# An antibody against the tryptophan site of CutA

A tryptophan sits among tyrosines and acidic residues on the surface of divalent cation tolerance protein CutA from Maritimibacter, the target of this antibody Fv. All structures and binding outcomes here are computed predictions, with no experimental measurement behind them.

Target: MTDAVEVQITYPDEAAAHGAAAMLVEARLIACGQVGRVTSVYTWEGAVEDEPEWLLTAKTLHAALPALAERVRASHPYDVPQITALPVAWSTPDYLAWIAESVDA

Starting antibody: VH: QVHLEESGGGLVKPGGSLRLSCVASGFTFSKYAMSWIRQAPGKGLEWLSYINKLGNIISNADSMKGRFTISRDNARSSLYLQVHSLRVEDTAVYYCARVDPKGSGGALYLDHWGQGTLVTVSS VL: QSALTQPPSASGTPGQRVTISCSGSSSLMGSNKLHWYQQLPGTAPKLLIYSDLFRASGVPDRFSGSRSGTSASLAISGLRSEDEADYYCAAWDRRLGRFVFGTGTKVTVL

Numbering runs sequentially along each chain. Each design is compared with the working design, the best so far, and only improvements carry forward.

## Contacts with the target's loop

Problem: Is light-chain Leu53 to Ile predicted to be better, worse or a tie?

Solution: A tie. Either isomer rests against target Ser75 from CDR-L2, suggesting that branching matters little here.

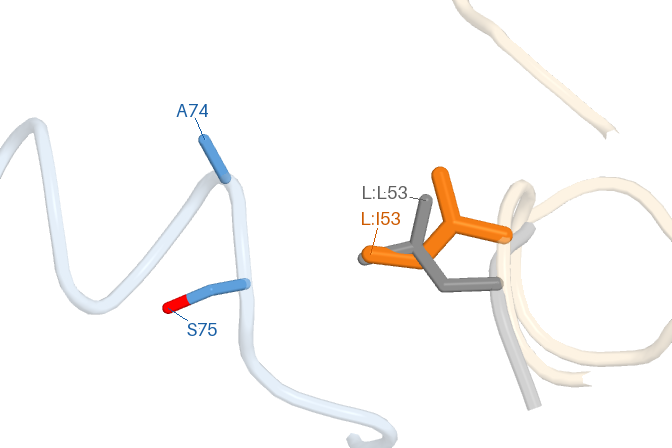
Light-chain Leu53 (old, gray) to Ile (new, orange), beside target Ala74 and Ser75 (blue). Throughout, dashed lines are the polar contacts of just the one model drawn; the discussion ignores those that don't recur across predictions.

Problem: What is the net predicted effect of heavy-chain Gly105 to Ser?

Solution: A loss. This CDR-H3 glycine makes backbone hydrogen bonds with target Asp79 and Val80. Serine keeps only the first, and heavy-chain Ser104 loses its bonds to target Glu53. The loop may need glycine's flexibility.

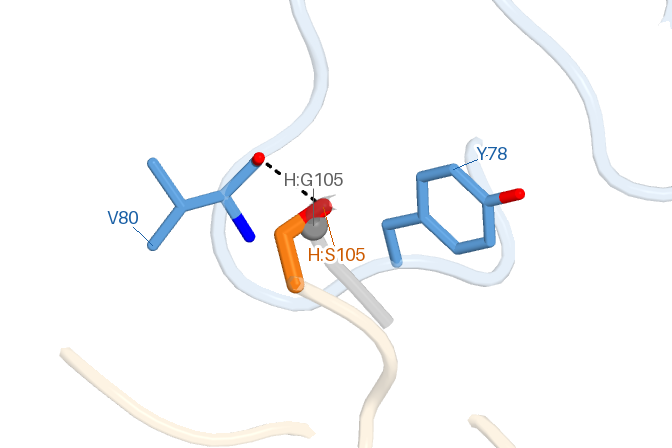
Heavy-chain Gly105 to Ser, with target Tyr78 and Val80.

Problem: Heavy-chain Leu54 to Ile plus Gly105 to Ala would impair modelled recognition. True?

Solution: True. Isoleucine, in CDR-H2, largely gives up leucine's contact with target Ala47. Alanine retains both backbone bonds and meets target Tyr78, but heavy-chain Ser104 again releases target Glu53. Either replacement could contribute.

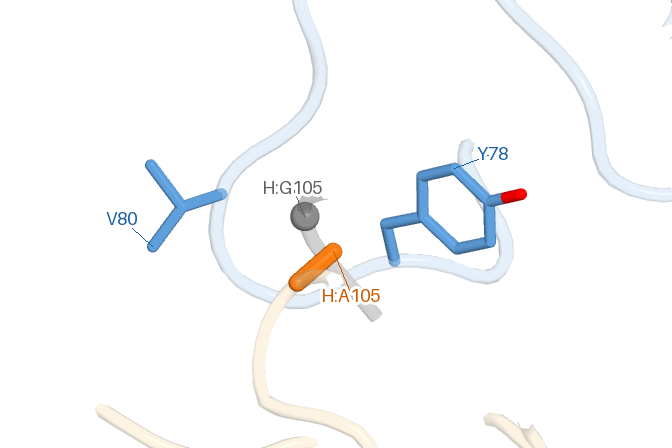
Heavy-chain Gly105 to Ala, with target Tyr78 and Val80.

## CDR-H2 and the acidic strands

Problem: True or false: heavy-chain Leu54 to Ile alone weakens predicted binding.

Solution: True. Isoleucine only grazes target Ala47, and heavy-chain Asn52 lets go of target Glu45, although heavy-chain Lys53 gains a salt bridge to target Glu51. Branching near the backbone may fit poorly.

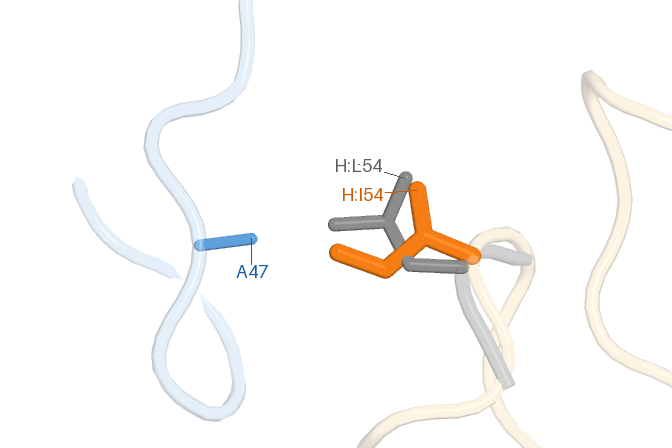
Heavy-chain Leu54 to Ile beside target Ala47, with the old binder overlaid on the new pose.

Problem: Tag the prediction for heavy-chain Lys53 to His plus Ile57 to Tyr: better, worse or tie.

Solution: Far worse. Histidine, usually neutral, forfeits lysine's salt bridge to target Glu49. Tyrosine preserves isoleucine's contact with target Glu45, but the antibody shifts position. Lost charge and added bulk are both plausible causes.

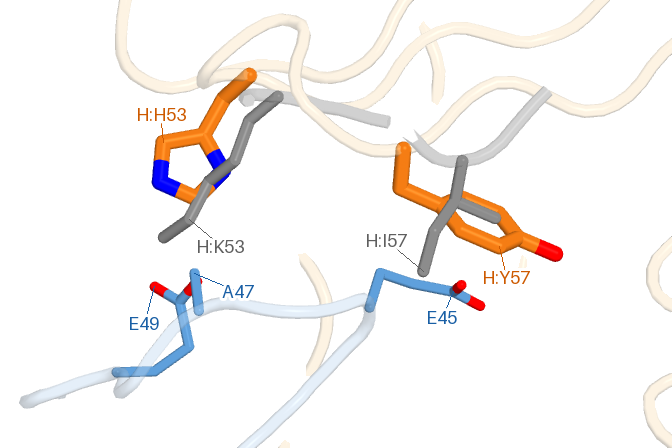
Heavy-chain Lys53 to His and Ile57 to Tyr, with target Glu45, Ala47 and Glu49.

Problem: What net effect does heavy-chain Leu54 to His have on computed binding?

Solution: Essentially none. Contact with target Ala47 fades, and heavy-chain Asn52 releases target Glu45. Isoleucine shares these losses, so they cannot by themselves explain its poorer result.

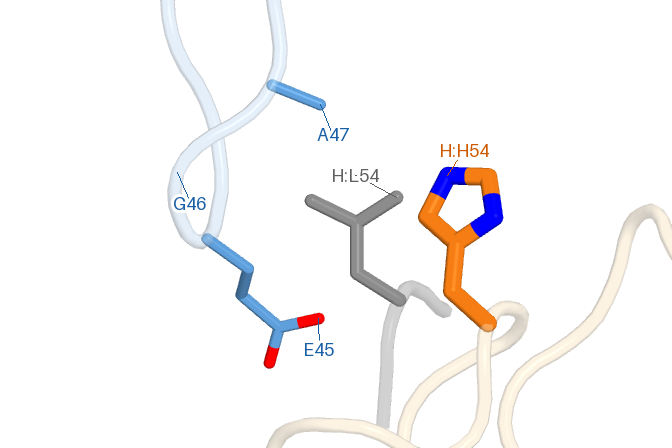
Heavy-chain Leu54 to His, with target Glu45, Gly46 and Ala47.

## CDR-H3 and its neighbouring loops

Problem: Heavy-chain Gly105 to Leu plus Leu108 to Val would impair predicted recognition. True?

Solution: True. The new leucine keeps glycine's backbone bonds and leans on target Val80, while the shorter valine loses a faint contact with target Trp44. Heavy-chain Ser104 loses its backbone bond to target Glu53. Neither replacement is tested alone.

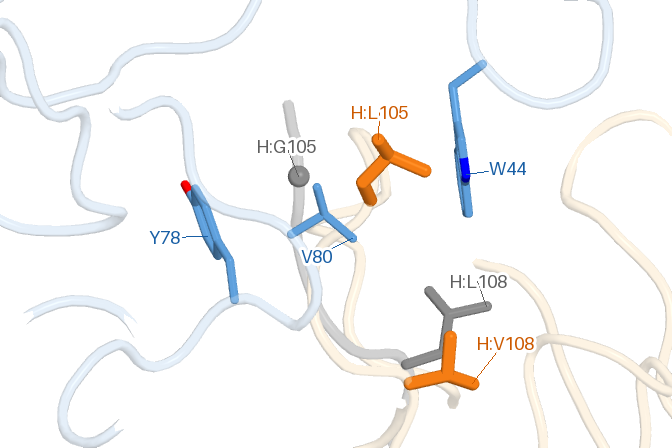
Heavy-chain Gly105 to Leu and Leu108 to Val, with target Trp44, Tyr78 and Val80.

Problem: True or false: heavy-chain Lys102 to Arg plus light-chain Ser31 to Arg weakens modelled binding.

Solution: False; it barely shifts. The heavy-chain arginine preserves lysine's charge, backbone bond to target Tyr42 and packing against target Trp44. The CDR-L1 arginine, like serine, only brushes target Asp79.

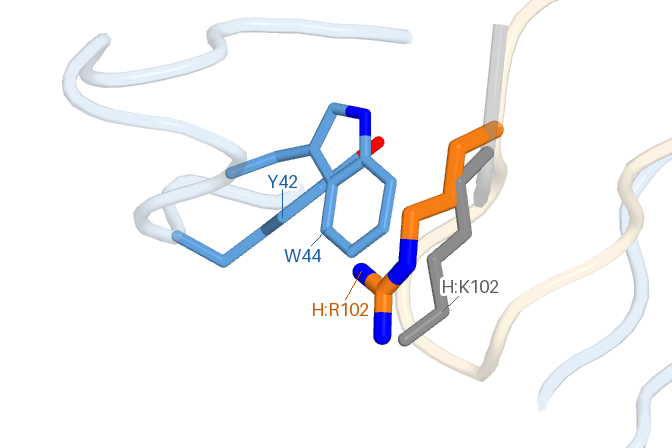
Heavy-chain Lys102 to Arg, with target Tyr42 and Trp44.

Problem: Is heavy-chain Gly106 to Arg plus light-chain Arg94 to Tyr predicted to be better, worse or a tie?

Solution: A tie. Where glycine makes little contact, arginine reaches target Trp44 and forms a backbone bond with target Asp79. In CDR-L3, tyrosine loses the old contacts with target Asp79 and Val80. Gain and loss may cancel.

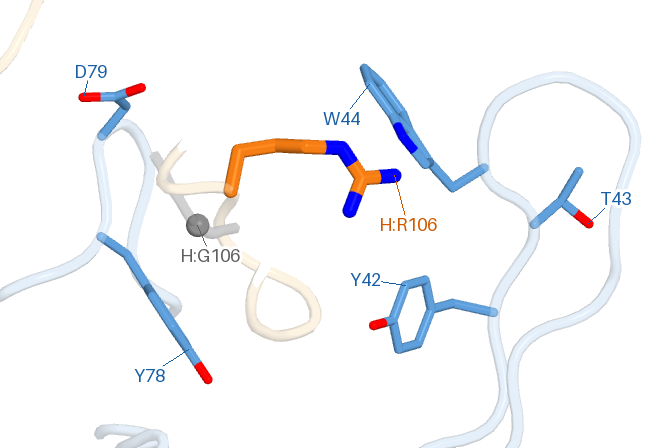
Heavy-chain Gly106 to Arg, with target Trp44, Tyr78 and Asp79.

## Small polar side chains at the interface

Problem: What is the net predicted effect of heavy-chain Asn52 to Arg plus light-chain Asn32 to Trp?

Solution: A large loss. The heavy-chain asparagine bonds to the backbone of target Glu45, while the light-chain one skims target Asp79. Larger residues may not fit, but the variant's placement is too uncertain for contacts to explain the result.

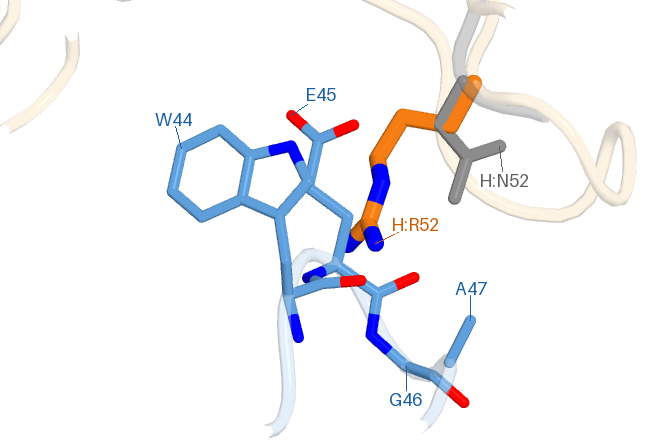
Heavy-chain Asn52 to Arg, overlaid on the earlier pose near target Trp44, Glu45 and Gly46.

Problem: Heavy-chain Ser104 to Lys plus light-chain Ser51 to Met would impair computed recognition. True?

Solution: True, severely. The heavy-chain serine touches target Tyr42 and bonds to Glu53; the light-chain serine bonds to the backbone of target Pro77. Long side chains may crowd either spot, though no reliable pose emerges to confirm this.

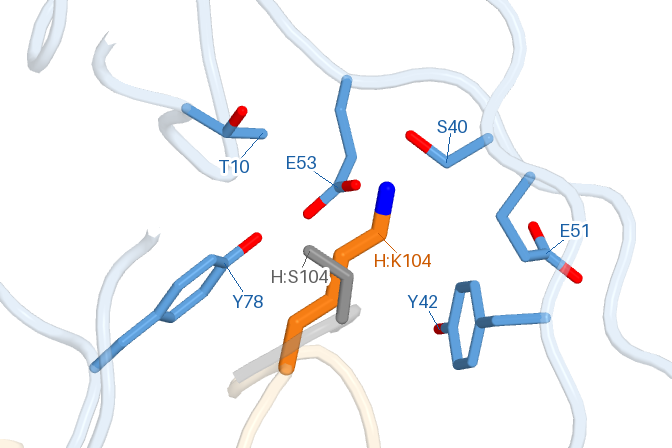
Heavy-chain Ser104 to Lys, overlaid on the earlier pose near target Tyr42, Glu51 and Glu53.

## Around the target's aromatic residues

Problem: True or false: heavy-chain Gly103 to Met plus light-chain Phe54 to Leu weakens predicted binding.

Solution: True. Methionine turns glycine's marginal contact into packing against target Pro12, Glu51, Glu53 and Tyr78, but heavy-chain Ser104 loses its backbone bond to Glu53. Leucine, like phenylalanine, meets target Pro77. Covering acidic groups or losing the aromatic ring could be costly.

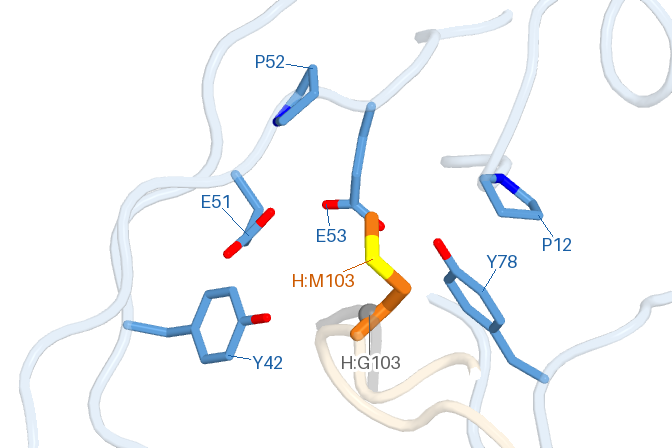
Heavy-chain Gly103 to Met, with target Pro12, Glu51, Glu53 and Tyr78.

Problem: Tag the prediction for heavy-chain Pro101 to Arg plus Gly106 to Leu: better, worse or tie.

Solution: Better, and both enter the working design. Proline has no lasting contact, whereas arginine hydrogen-bonds to target Tyr42, lies against Tyr42 and Trp44, and forms a salt bridge with Glu49. A long cation plausibly suits this aromatic, acidic patch. Leucine also gains contact with target Trp44, so the credit is unresolved.

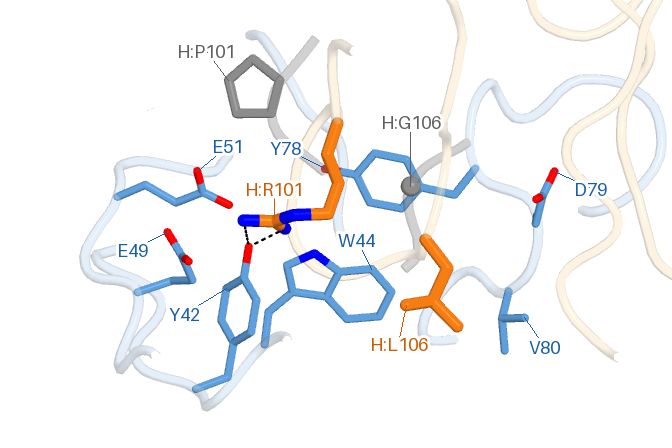
Heavy-chain Pro101 to Arg and Gly106 to Leu, with target Tyr42, Trp44 and Glu49.

Problem: What net effect does heavy-chain Leu106 to Gly plus light-chain Gly97 to Arg have on modelled binding?

Solution: A gain, and both carry forward. The CDR-L3 arginine forms a salt bridge with target Glu45 from a previously unengaged position. Restoring glycine removes leucine's contact with target Trp44, and heavy-chain Arg101 loses its hold on target Tyr42 and its bridge to Glu49. The new charge pair may outweigh these losses, or restored flexibility may help.

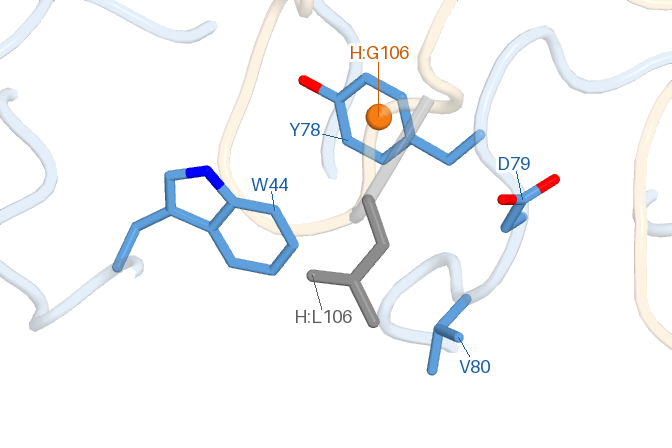
Heavy-chain Leu106 to Gly, with target Trp44, Tyr78 and Asp79.

## The second CDRs and CDR-H3

Problem: Heavy-chain Tyr50 to Asp plus light-chain Phe54 to Tyr would impair predicted recognition. True?

Solution: True. Aspartate loses tyrosine's hydrogen bond and packing with target Glu45, and may repel it. The light-chain tyrosine stays against target Pro77 and adds a bond to the backbone of target Ser75, making aspartate the likelier, though unproven, cause.

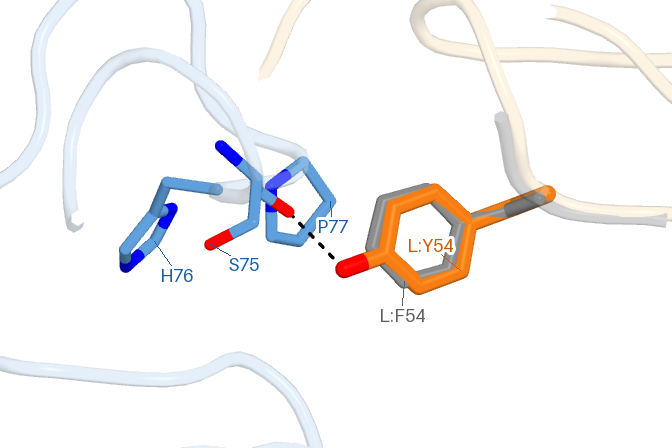
Light-chain Phe54 to Tyr, with target Ser75, His76 and Pro77.

Problem: True or false: heavy-chain Leu54 to Asn plus Gly103 to Pro weakens computed binding.

Solution: True. Asparagine loses leucine's packing against target Gly46 and Ala47. In the working design, the glycine's backbone bonds to target Tyr42 and Glu51; proline, rigid and lacking an amide hydrogen, only packs there. Either loss could matter.

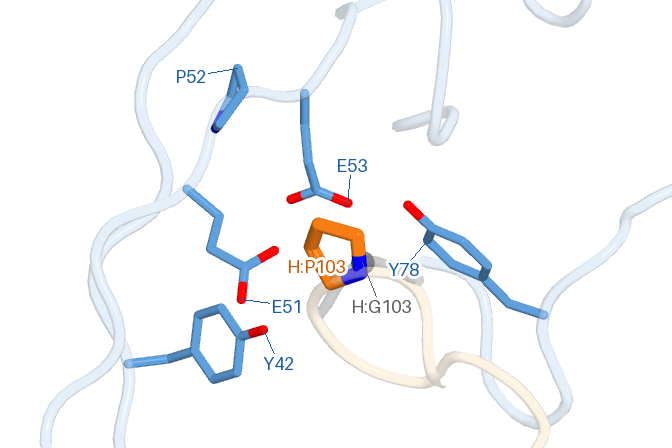
Heavy-chain Gly103 to Pro, with target Tyr42, Glu51 and Glu53.

Problem: Is heavy-chain Asp100 to Tyr predicted to be better, worse or a tie?

Solution: Better, and it is kept. Neither residue holds the target directly. Nearby, heavy-chain Arg101 regains its bond to target Tyr42 and heavy-chain Lys102 engages target Pro12. Tyrosine may reshape CDR-H3, or removing a negative charge may suit the acidic site. Heavy-chain Ser104 loses both bonds to target Glu53, so these appear dispensable.

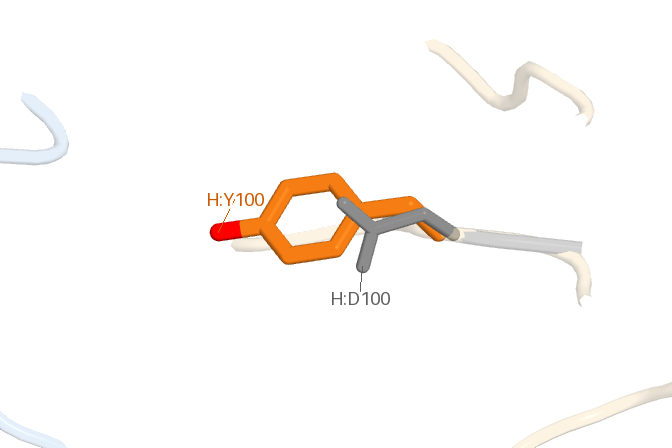
Heavy-chain Asp100 to Tyr, with no target residue close enough to draw.

## The whole interface

The best design carries heavy-chain Asp100 to Tyr, heavy-chain Pro101 to Arg and light-chain Gly97 to Arg, and is predicted to bind far better than the start.

Final antibody: VH: QVHLEESGGGLVKPGGSLRLSCVASGFTFSKYAMSWIRQAPGKGLEWLSYINKLGNIISNADSMKGRFTISRDNARSSLYLQVHSLRVEDTAVYYCARVYRKGSGGALYLDHWGQGTLVTVSS VL: QSALTQPPSASGTPGQRVTISCSGSSSLMGSNKLHWYQQLPGTAPKLLIYSDLFRASGVPDRFSGSRSGTSASLAISGLRSEDEADYYCAAWDRRLRRFVFGTGTKVTVL

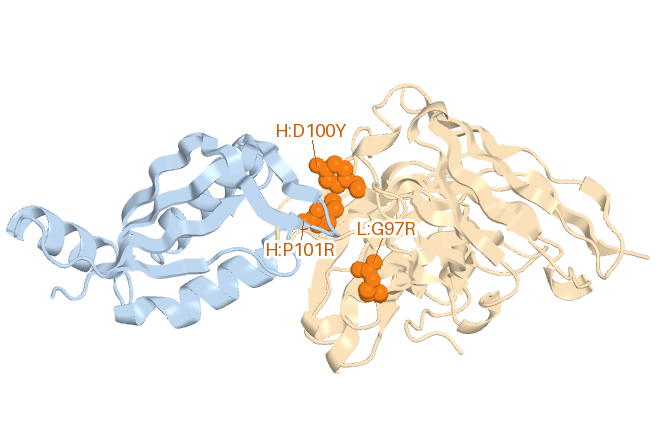
The final complex, with the target pale blue, the binder pale orange and side chains differing from the start as orange spheres.

The predictions favor positive charge facing the target's acidic and aromatic residues: heavy-chain Lys53 at Glu49, light-chain Arg97 at Glu45, and heavy-chain Arg101 at Tyr42 and Trp44. Heavy-chain Tyr50 and Asn52 supply hydrogen bonds to target Glu45. Around target Pro77, the models retain light-chain Lys33 and Ser51 as hydrogen-bond donors and Phe54 for packing.

They also favor glycine at heavy-chain 105, and probably 103, where the backbone makes the bonds, and leucine or histidine over isoleucine at heavy-chain 54. Paired replacements suggest, less certainly, avoiding an acid at heavy-chain 50 and bulky substitutes for the small polar residues at heavy-chain 52 and 104 and light-chain 32 and 51.